# Interface mutations in a nanobody designed against a TetR family regulator

The starting design is a 125-residue nanobody (VHH) directed at a TetR family transcriptional regulator from Gammaproteobacteria. As modelled, it has no well-defined position on its target. All structures and effects on binding described here are computational predictions, and none is measured.

Target sequence: MAQPDTVTRILDTAEVLFAERGFAETSLRNITSKAKVNLAAVNYHFGSKKSLIQAVFARYLDPFTERFHTALDELEARHGGEQGPIPLEELLETMARTVLEVPAERNSLKVFMRLLGLAYSQAQGHLRRFIREEYGSVFTRFGEMVQRATPELPDAERFWRSHFILGSVIFTLSGLDALRDIAEHDYGERVSVQDLVQRMMPVLVAAMNAPLPQAEE

Starting nanobody sequence: QVQLQESGGGLVQAGGSLRLSCTTSGFTSIIGIVSWFRQAPGEEREFVGAIDTKDGDTDYADSVKGRFTISRDNAKNTFYLQMNSLKTEDTAVYYCAARRHNFRFLSYEGFYLYWGQGTQVTVSS

The predicted pose of the binder on its target:
Amino acid sequence: MAQPDTVTRILDTAEVLFAERGFAETSLRNITSKAKVNLAAVNYHFGSKKSLIQAVFARYLDPFTERFHTALDELEARHGGEQGPIPLEELLETMARTVLEVPAERNSLKVFMRLLGLAYSQAQGHLRRFIREEYGSVFTRFGEMVQRATPELPDAERFWRSHFILGSVIFTLSGLDALRDIAEHDYGERVSVQDLVQRMMPVLVAAMNAPLPQAEE
Amino acid sequence: QVQLQESGGGLVQAGGSLRLSCTTSGFTSIIGIVSWFRQAPGEEREFVGAIDTKDGDTDYADSVKGRFTISRDNAKNTFYLQMNSLKTEDTAVYYCAARRHNFRFLSYEGFYLYWGQGTQVTVSS
């Protein structure tokens, strides 16, 4: 059986190390040593650690963006097109389903969730700009659909609630193995990822619909 | 949905020529590169060449430079791989594939979102 090519070996190694250790704590030499390639190969193919980080994210975001646009088209078609109502629960389910589908091929959901957490929690200006420039259209579209699904929320409140939800999902899915062990041991439950997503949806919808803070006179 | 379908494969003598076609449908503005890959039996799939769908710039693997040319028709829905001076080593299933404009790593299969089913090219000695 032929070995994976050098680019594939570098990317496979890099995404795991970045997810486990973070960007700052992972050097190109760590990656080359583990991937069993020389540093010259990484410099030739990627040029820099920043470009390698961006390529790792593209492995997930390229297929995510394509699939999510398609799924959103189908959702809109079911509800009267671009001007129709957007059921919040269906919108959130569509995002969740797409997030799960992308890493399933390589059994890399944990890696993907940890990388998303790093993108939002660590100062990586080049990565944030890269994601905005290359993938911003699908996130803008989703945000507009969330606005259509939550017309009673002020824009700033929607922004914060959306980020609370995002954080809870990333944290839960990043540590899912430990949570599954606890659920099985303490409650006798065996929970699939699909079961968990279905349990999440009404909770996330309720969070988006929480009462607004009381107005002061 | 985006679909790609190859045609034009077949049997050809060494030194001969063959032109493959990749017919596309459902292309959106996000598709920026169309490429050809090939896979010989028991081997990894390998990059052959690419064309940028906006400016027509091409790039080729060293093993085919000077012999293979990628082009696009005027209607912009069919891409061609013109293969000249064929060698027995060129025997493979040939695939066309499409991707976004986000990186230069043209040989990395993982950035190609859409693939055709492949067409067999056999070069006899």

Residues are numbered sequentially along each chain, not by an antibody scheme, and belong to the nanobody unless assigned to the target. Each trial is built on and compared with the baseline, the best design up to that point.

## The CDR3 and CDR1 loops

Trial 1 combines R100->N and Y108->D in CDR3, where the uncertain starting pose leaves the original contacts unknown. There is reason to expect that the pair makes binding weaker, and it is not kept. The variant also lacks a reliable pose. It loses a positive charge and an aromatic ring and gains a negative charge, effects that cannot be separated here.

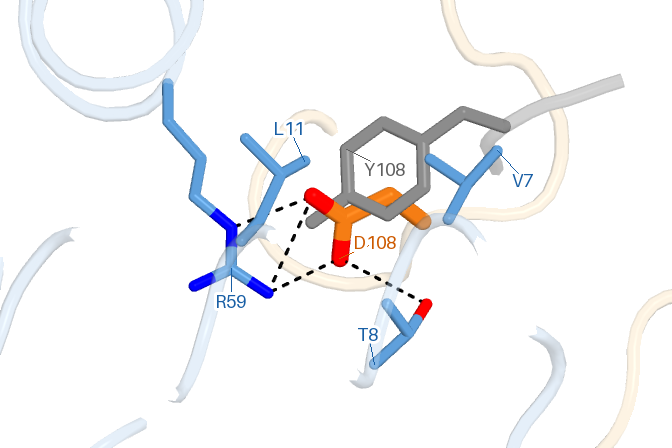
Y108->D near target V7, T8, L11 and R59, with the old side chain in gray, the new one in orange and target residues in blue. These views use one predicted model apiece and draw its polar contacts as dashes; only those that persist from model to model count as bonds in the text.

Trial 2 makes N102->E, exchanging a neutral CDR3 amide with no assignable partners for a longer, acidic side chain. Swap in this glutamate and the nanobody ends up a weaker predicted binder, so N102 stays. Its placement remains unresolved, and no contact explains the loss.

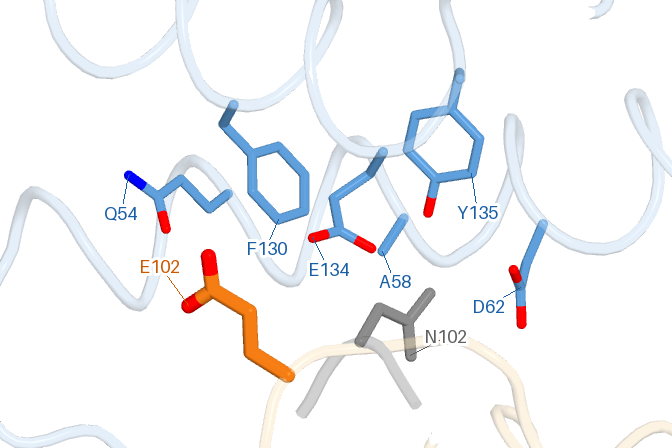
N102->E with target Q54, A58, D62, F130, E134 and Y135.

Trial 3 moves to I30 in CDR1, whose contacts are likewise unknown. Consider I30->M, which tends to leave predicted binding alone. The pose is still undefined and the baseline is unchanged. The position may accept branched and unbranched hydrophobic side chains equally.

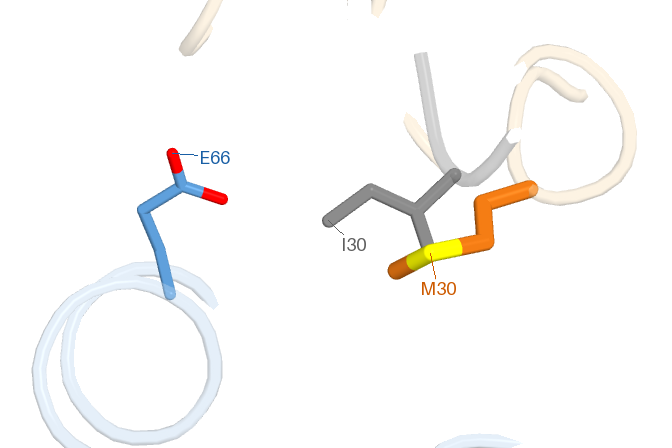
I30->M with target E66.

Trial 4 tests R100->T alone, again without known partners for the arginine. If the nanobody is given this mutation, it is expected to bind the target worse, and R100 is retained. No dependable pose emerges, but the result suggests that arginine's length or charge contributes something threonine cannot.

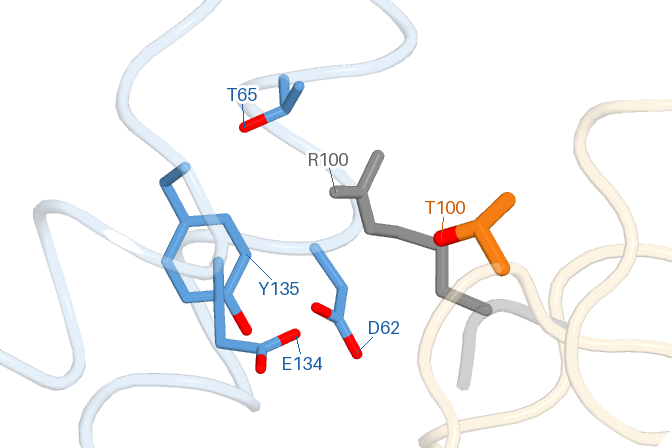
R100->T with target D62, T65, E134 and Y135.

Trial 5 introduces F111->L, replacing a CDR3 aromatic ring of undetermined contacts with a smaller aliphatic group. The F111->L variant is predicted to bind the target far better and becomes the baseline. The nanobody now adopts a defined pose, with CDR3 against a largely helical surface and L111 resting on target A58 and R59. Leucine plausibly fits against the alanine methyl and the arginine's hydrocarbon stem more easily than a rigid ring does.

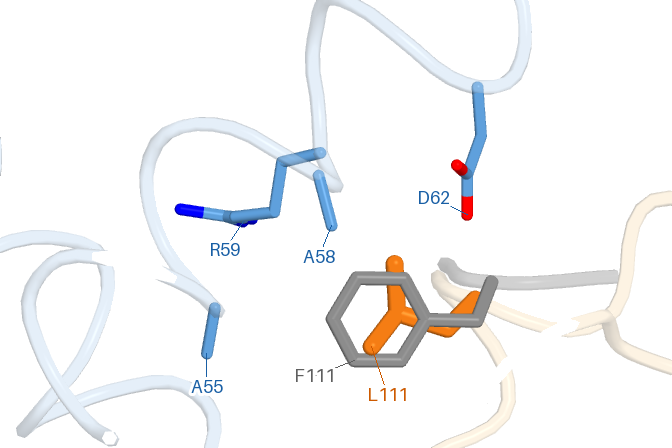
F111->L with target A55, A58, R59 and D62.

## CDR3 side chains across the target helices

Trial 6 pairs F105->Y with L113->S. F105 lies among target V7, H45, F46 and A55, while L113 covers target D62 and P63. There is reason to expect that these mutations make binding much weaker, and neither is kept. The variant can no longer be placed reliably. Each change brings a hydroxyl to a position that used nonpolar packing, so either could be responsible.

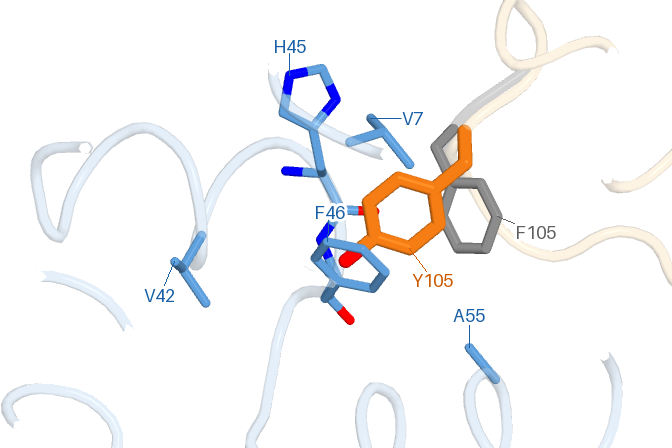
F105->Y, overlaid on the baseline pose, with target V7, V42, H45, F46 and A55.

Trial 7 makes R100->S. In the baseline, R100 lies against target D62 and hydrogen-bonds to the backbone of target E134. Swap in serine and the nanobody ends up a far weaker binder in the prediction, so the baseline stands. The defined pose disappears. Serine is probably too short to reach that backbone, consistent with the earlier result for threonine.

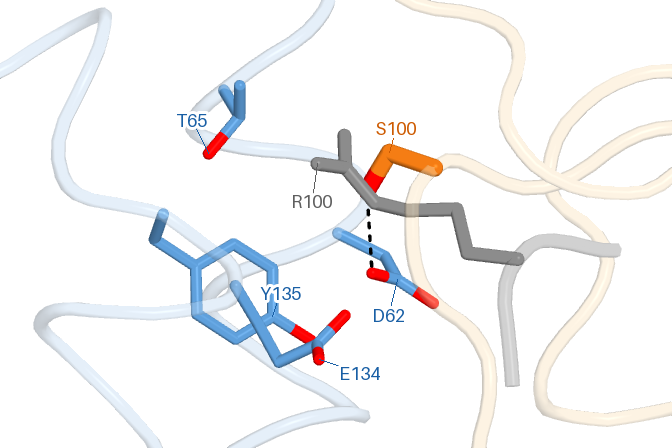
R100->S with target D62, T65, E134 and Y135.

Trial 8 concerns Y108, which contacts target V7, T8 and L11 and hydrogen-bonds to target R59. Consider Y108->W, which is expected to worsen binding greatly and is set aside. The variant has no settled orientation. Tryptophan remains aromatic, but it lacks the phenolic hydroxyl and may be too broad for this site.

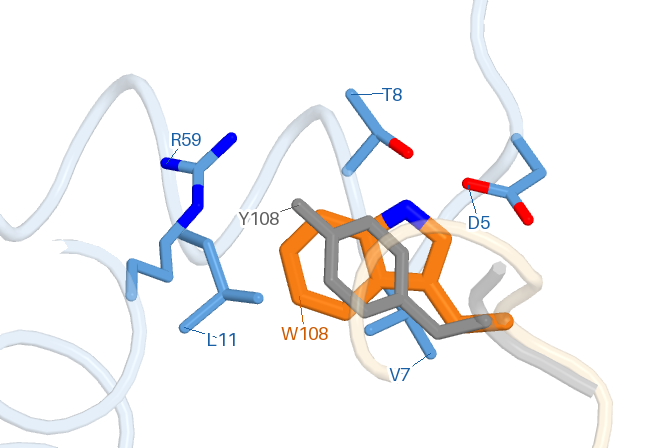
Y108->W, overlaid on the baseline pose, with target D5, V7, T8, L11 and R59.

Trial 9 applies R104->Q to an arginine that hydrogen-bonds to the backbone of target N43. Given this mutation, the nanobody is predicted to bind far worse, so R104 remains. Q104 only grazes target N43, Y44, H45, F46 and G47, and the hydrogen bond is gone. These residues lie around the end of a helix, where exposed carbonyls probably favor a long, positively charged donor.

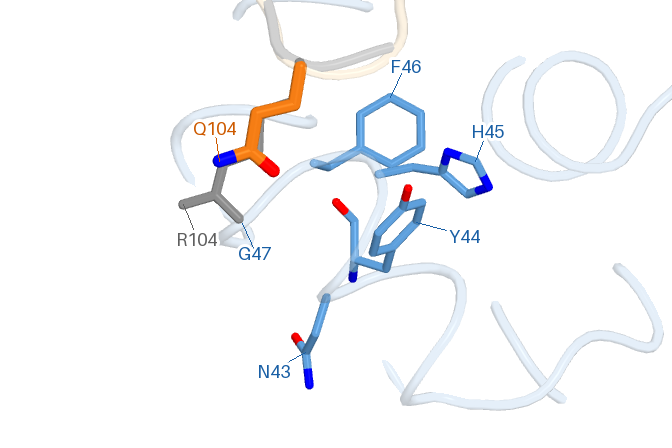
R104->Q with target N43, Y44, H45, F46 and G47.

Trial 10 combines F105->L and L113->V, altering the ring that meets target V7, H45, F46 and A55 and the leucine beside target D62 and P63. The double variant binds far worse in the model and is not carried forward. Its pose is indeterminate. Both replacements are hydrophobic but smaller, suggesting that size or shape matters at one or both positions.

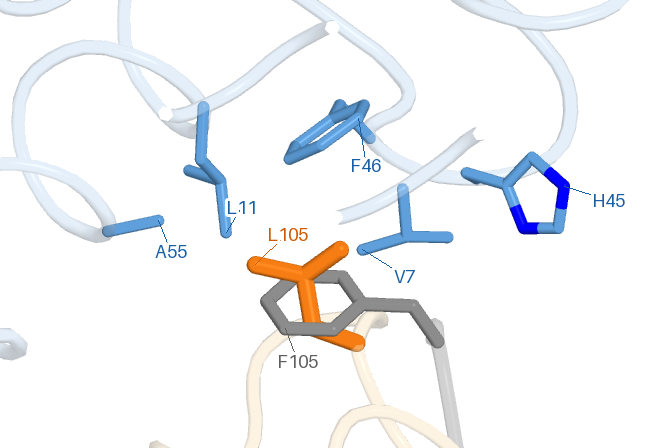
F105->L with target V7, L11, H45, F46 and A55.

Trial 11 places L111->N at the contact with target A58 and R59. There is reason to expect that this makes binding much weaker, and leucine is retained. No reliable placement survives. Asparagine is broadly similar to leucine in shape, so the likely cost is putting a polar amide against nonpolar atoms.

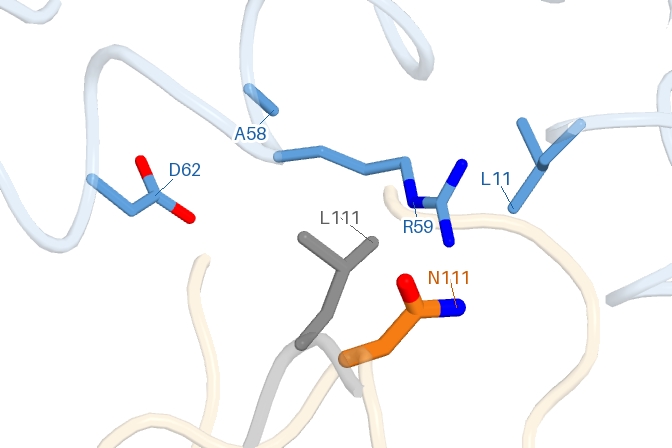
L111->N, overlaid on the baseline pose, with target L11, A58, R59 and D62.

Trial 12 makes L113->M at the position touching target D62 and P63. Swap in methionine and the nanobody ends up a stronger predicted binder, giving a new baseline. M113 preserves those contacts and also reaches target E66, probably because its chain is longer and more flexible. Elsewhere, R104 gains packing against target G47, and Y108 against target R59, so the benefit may be spread along the loop.

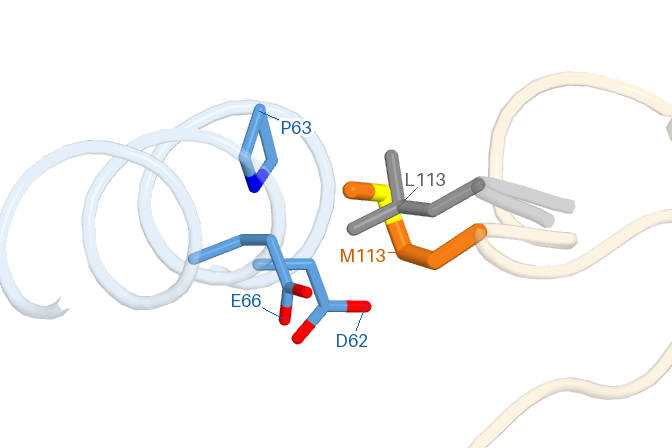
L113->M with target D62, P63 and E66.

Trial 13 joins R100->S with Y108->R. In this baseline, R100 forms a salt bridge with target E134 and hydrogen-bonds to its backbone. Y108 lies against target V7, T8, L11 and R59, with a hydrogen bond to the last. Consider this pair, which sharply worsens predicted binding and is discarded. The pose becomes uncertain. R100->S was already damaging alone, so the effect of R108 is unresolved, although a positive charge near target R59 could be unfavorable.

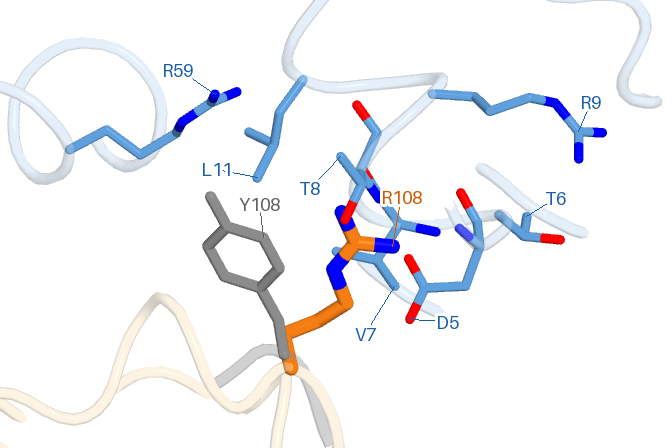
Y108->R, overlaid on the baseline pose, with target D5, V7, T8, R9, L11 and R59.

## The loop periphery and the surface around target A58 and D62

Trial 14 combines G32->R in CDR1 with S107->D in CDR3. Neither original residue touches the target consistently. If the nanobody is given both, it is predicted to bind better, and both enter the baseline. The new side chains also make no persistent target contact, although framework residue Q1 gains a hydrogen bond to target T70. An indirect effect on loop shape or orientation is possible, but contacts at the mutated sites do not explain the gain, and neither mutation can be credited alone.

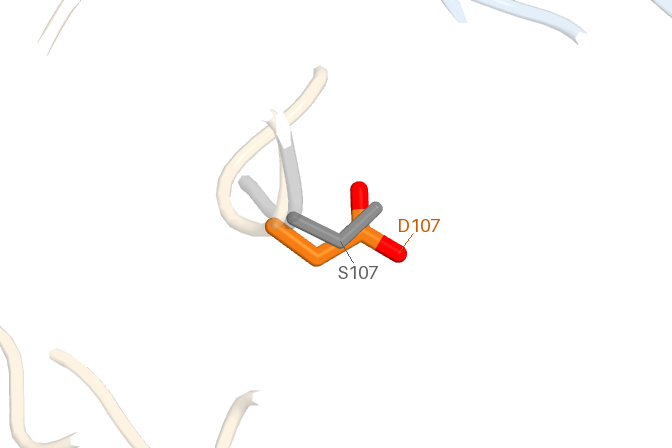
S107->D, with no target residue near enough to be drawn.

Trial 15 introduces L111->E where leucine meets target A58 and R59. The L111->E variant is computed to bind far worse, leaving the baseline in place. It has no trustworthy pose. Although glutamate could in principle pair with target R59, this result and that for asparagine suggest that the site depends on nonpolar packing.

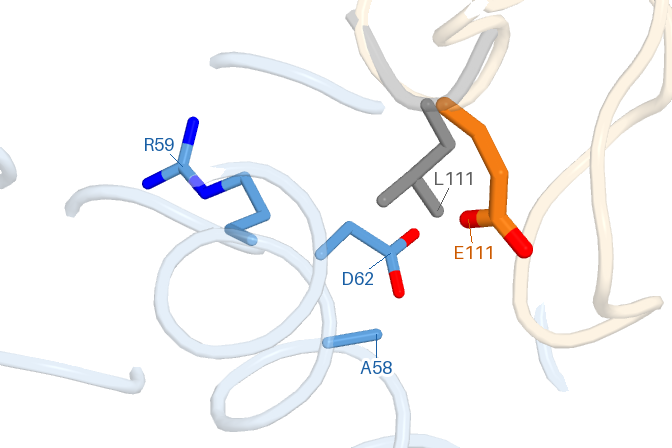
L111->E, overlaid on the baseline pose, with target A58, R59 and D62.

Trial 16 couples H101->R with L111->F. H101 sits among target A58, D62, F130 and E134 and hydrogen-bonds to target D62, E134 and Y135, while L111 contacts target A58 and R59. There is reason to expect that the pair makes binding much weaker, and it is not adopted.

R101 forms salt bridges with target D62 and E134, lies against target F130, E134 and Y135, and keeps the hydrogen bond to that tyrosine. F111 adds target A55 to the leucine's contacts. However, Q1 loses its bond to target T70, R100 its packing with target D62, and F103 its packing with target Q54. The larger side chains may displace their neighbors, at a cost that new salt bridges do not repay. Phenylalanine was already less favorable at position 111, so the share due to R101 is unknown.

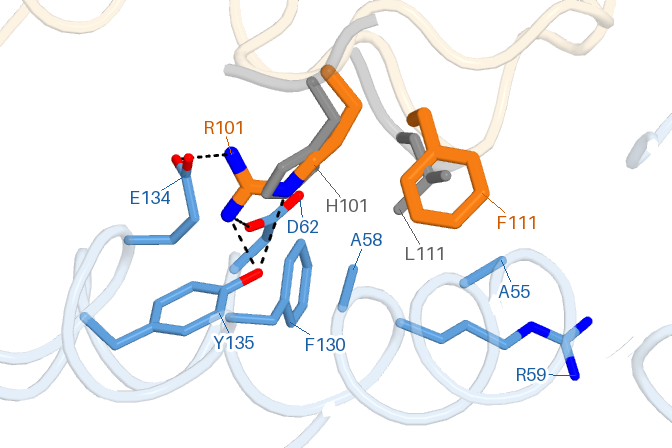
H101->R and L111->F with target A55, A58, R59, D62, F130, E134 and Y135.

Trial 17 makes R100->H and H101->Y. R100 now rests on target D62 and Y135 and bonds to the backbone of target E134, beside the hydrogen bonds that H101 makes with those same residues. Swap in both and the nanobody ends up a far weaker predicted binder, so neither is kept. The model yields no clear pose. Histidine may lack the reach needed at position 100, and tyrosine may crowd position 101, but the trial does not separate the two.

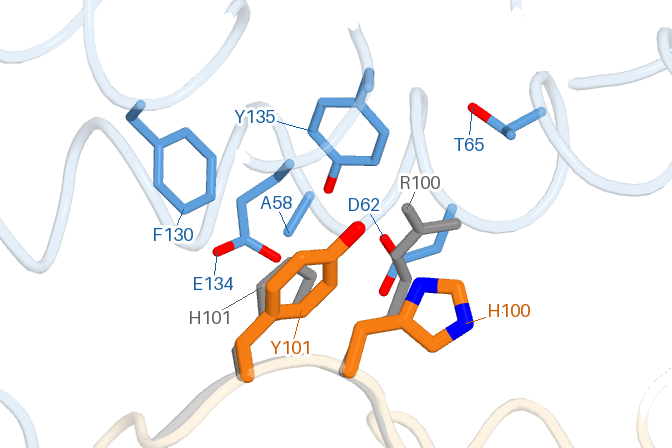
R100->H and H101->Y, overlaid on the baseline pose, with target A58, D62, T65, F130, E134 and Y135.

## The interface as a whole

The best design is that of trial 14, carrying G32->R, S107->D, F111->L and L113->M. It is predicted to bind far better than the start, through a confidently modelled interface.

Final nanobody sequence: QVQLQESGGGLVQAGGSLRLSCTTSGFTSIIRIVSWFRQAPGEEREFVGAIDTKDGDTDYADSVKGRFTISRDNAKNTFYLQMNSLKTEDTAVYYCAARRHNFRFLDYEGLYMYWGQGTQVTVSS

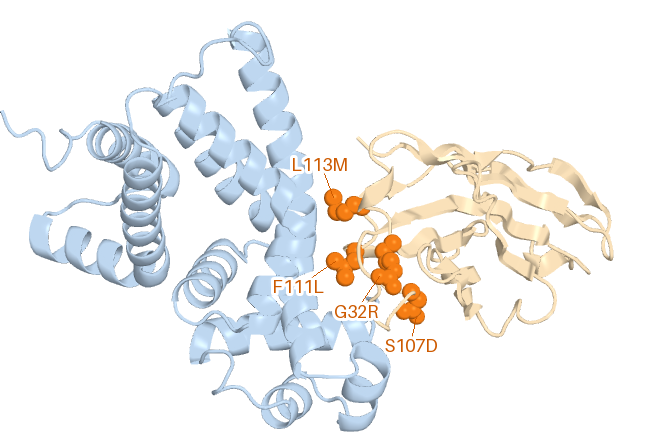
The final complex, with the target in pale blue, the nanobody in pale orange and side chains that differ from the start as orange spheres.

The predictions favor an interface carried by CDR3, with closely fitted hydrophobic side chains. Against target A58 and R59, position 111 prefers leucine to phenylalanine, asparagine or glutamate. Position 113 prefers methionine to leucine, extending along target D62 and P63 to E66. Y108 supplies a ring for target V7, T8 and L11 and a hydrogen bond to target R59, and tryptophan is a poor substitute. F105 packs among target V7, H45, F46 and A55 and bonds backbone to backbone with target H45, although its replacements are tested only alongside changes at position 113.

The favored polar contacts come from arginines at positions 100 and 104, which reach the backbone of target E134 and N43 respectively, and from H101 among target D62, E134 and Y135. F103 contacts target Q54, A55, A58 and F130, Y114 engages target E66, and Q1 bonds to target E66 and T70, but no alternatives are tested for these three. R32 and D107 are favored as a pair despite lacking steady target contacts.

The predictions argue against shortening R100 or R104, putting a polar or charged group at position 111, or using larger rings at positions 108 and 111. They also caution against accepting new local contacts at the expense of packing elsewhere in the loop.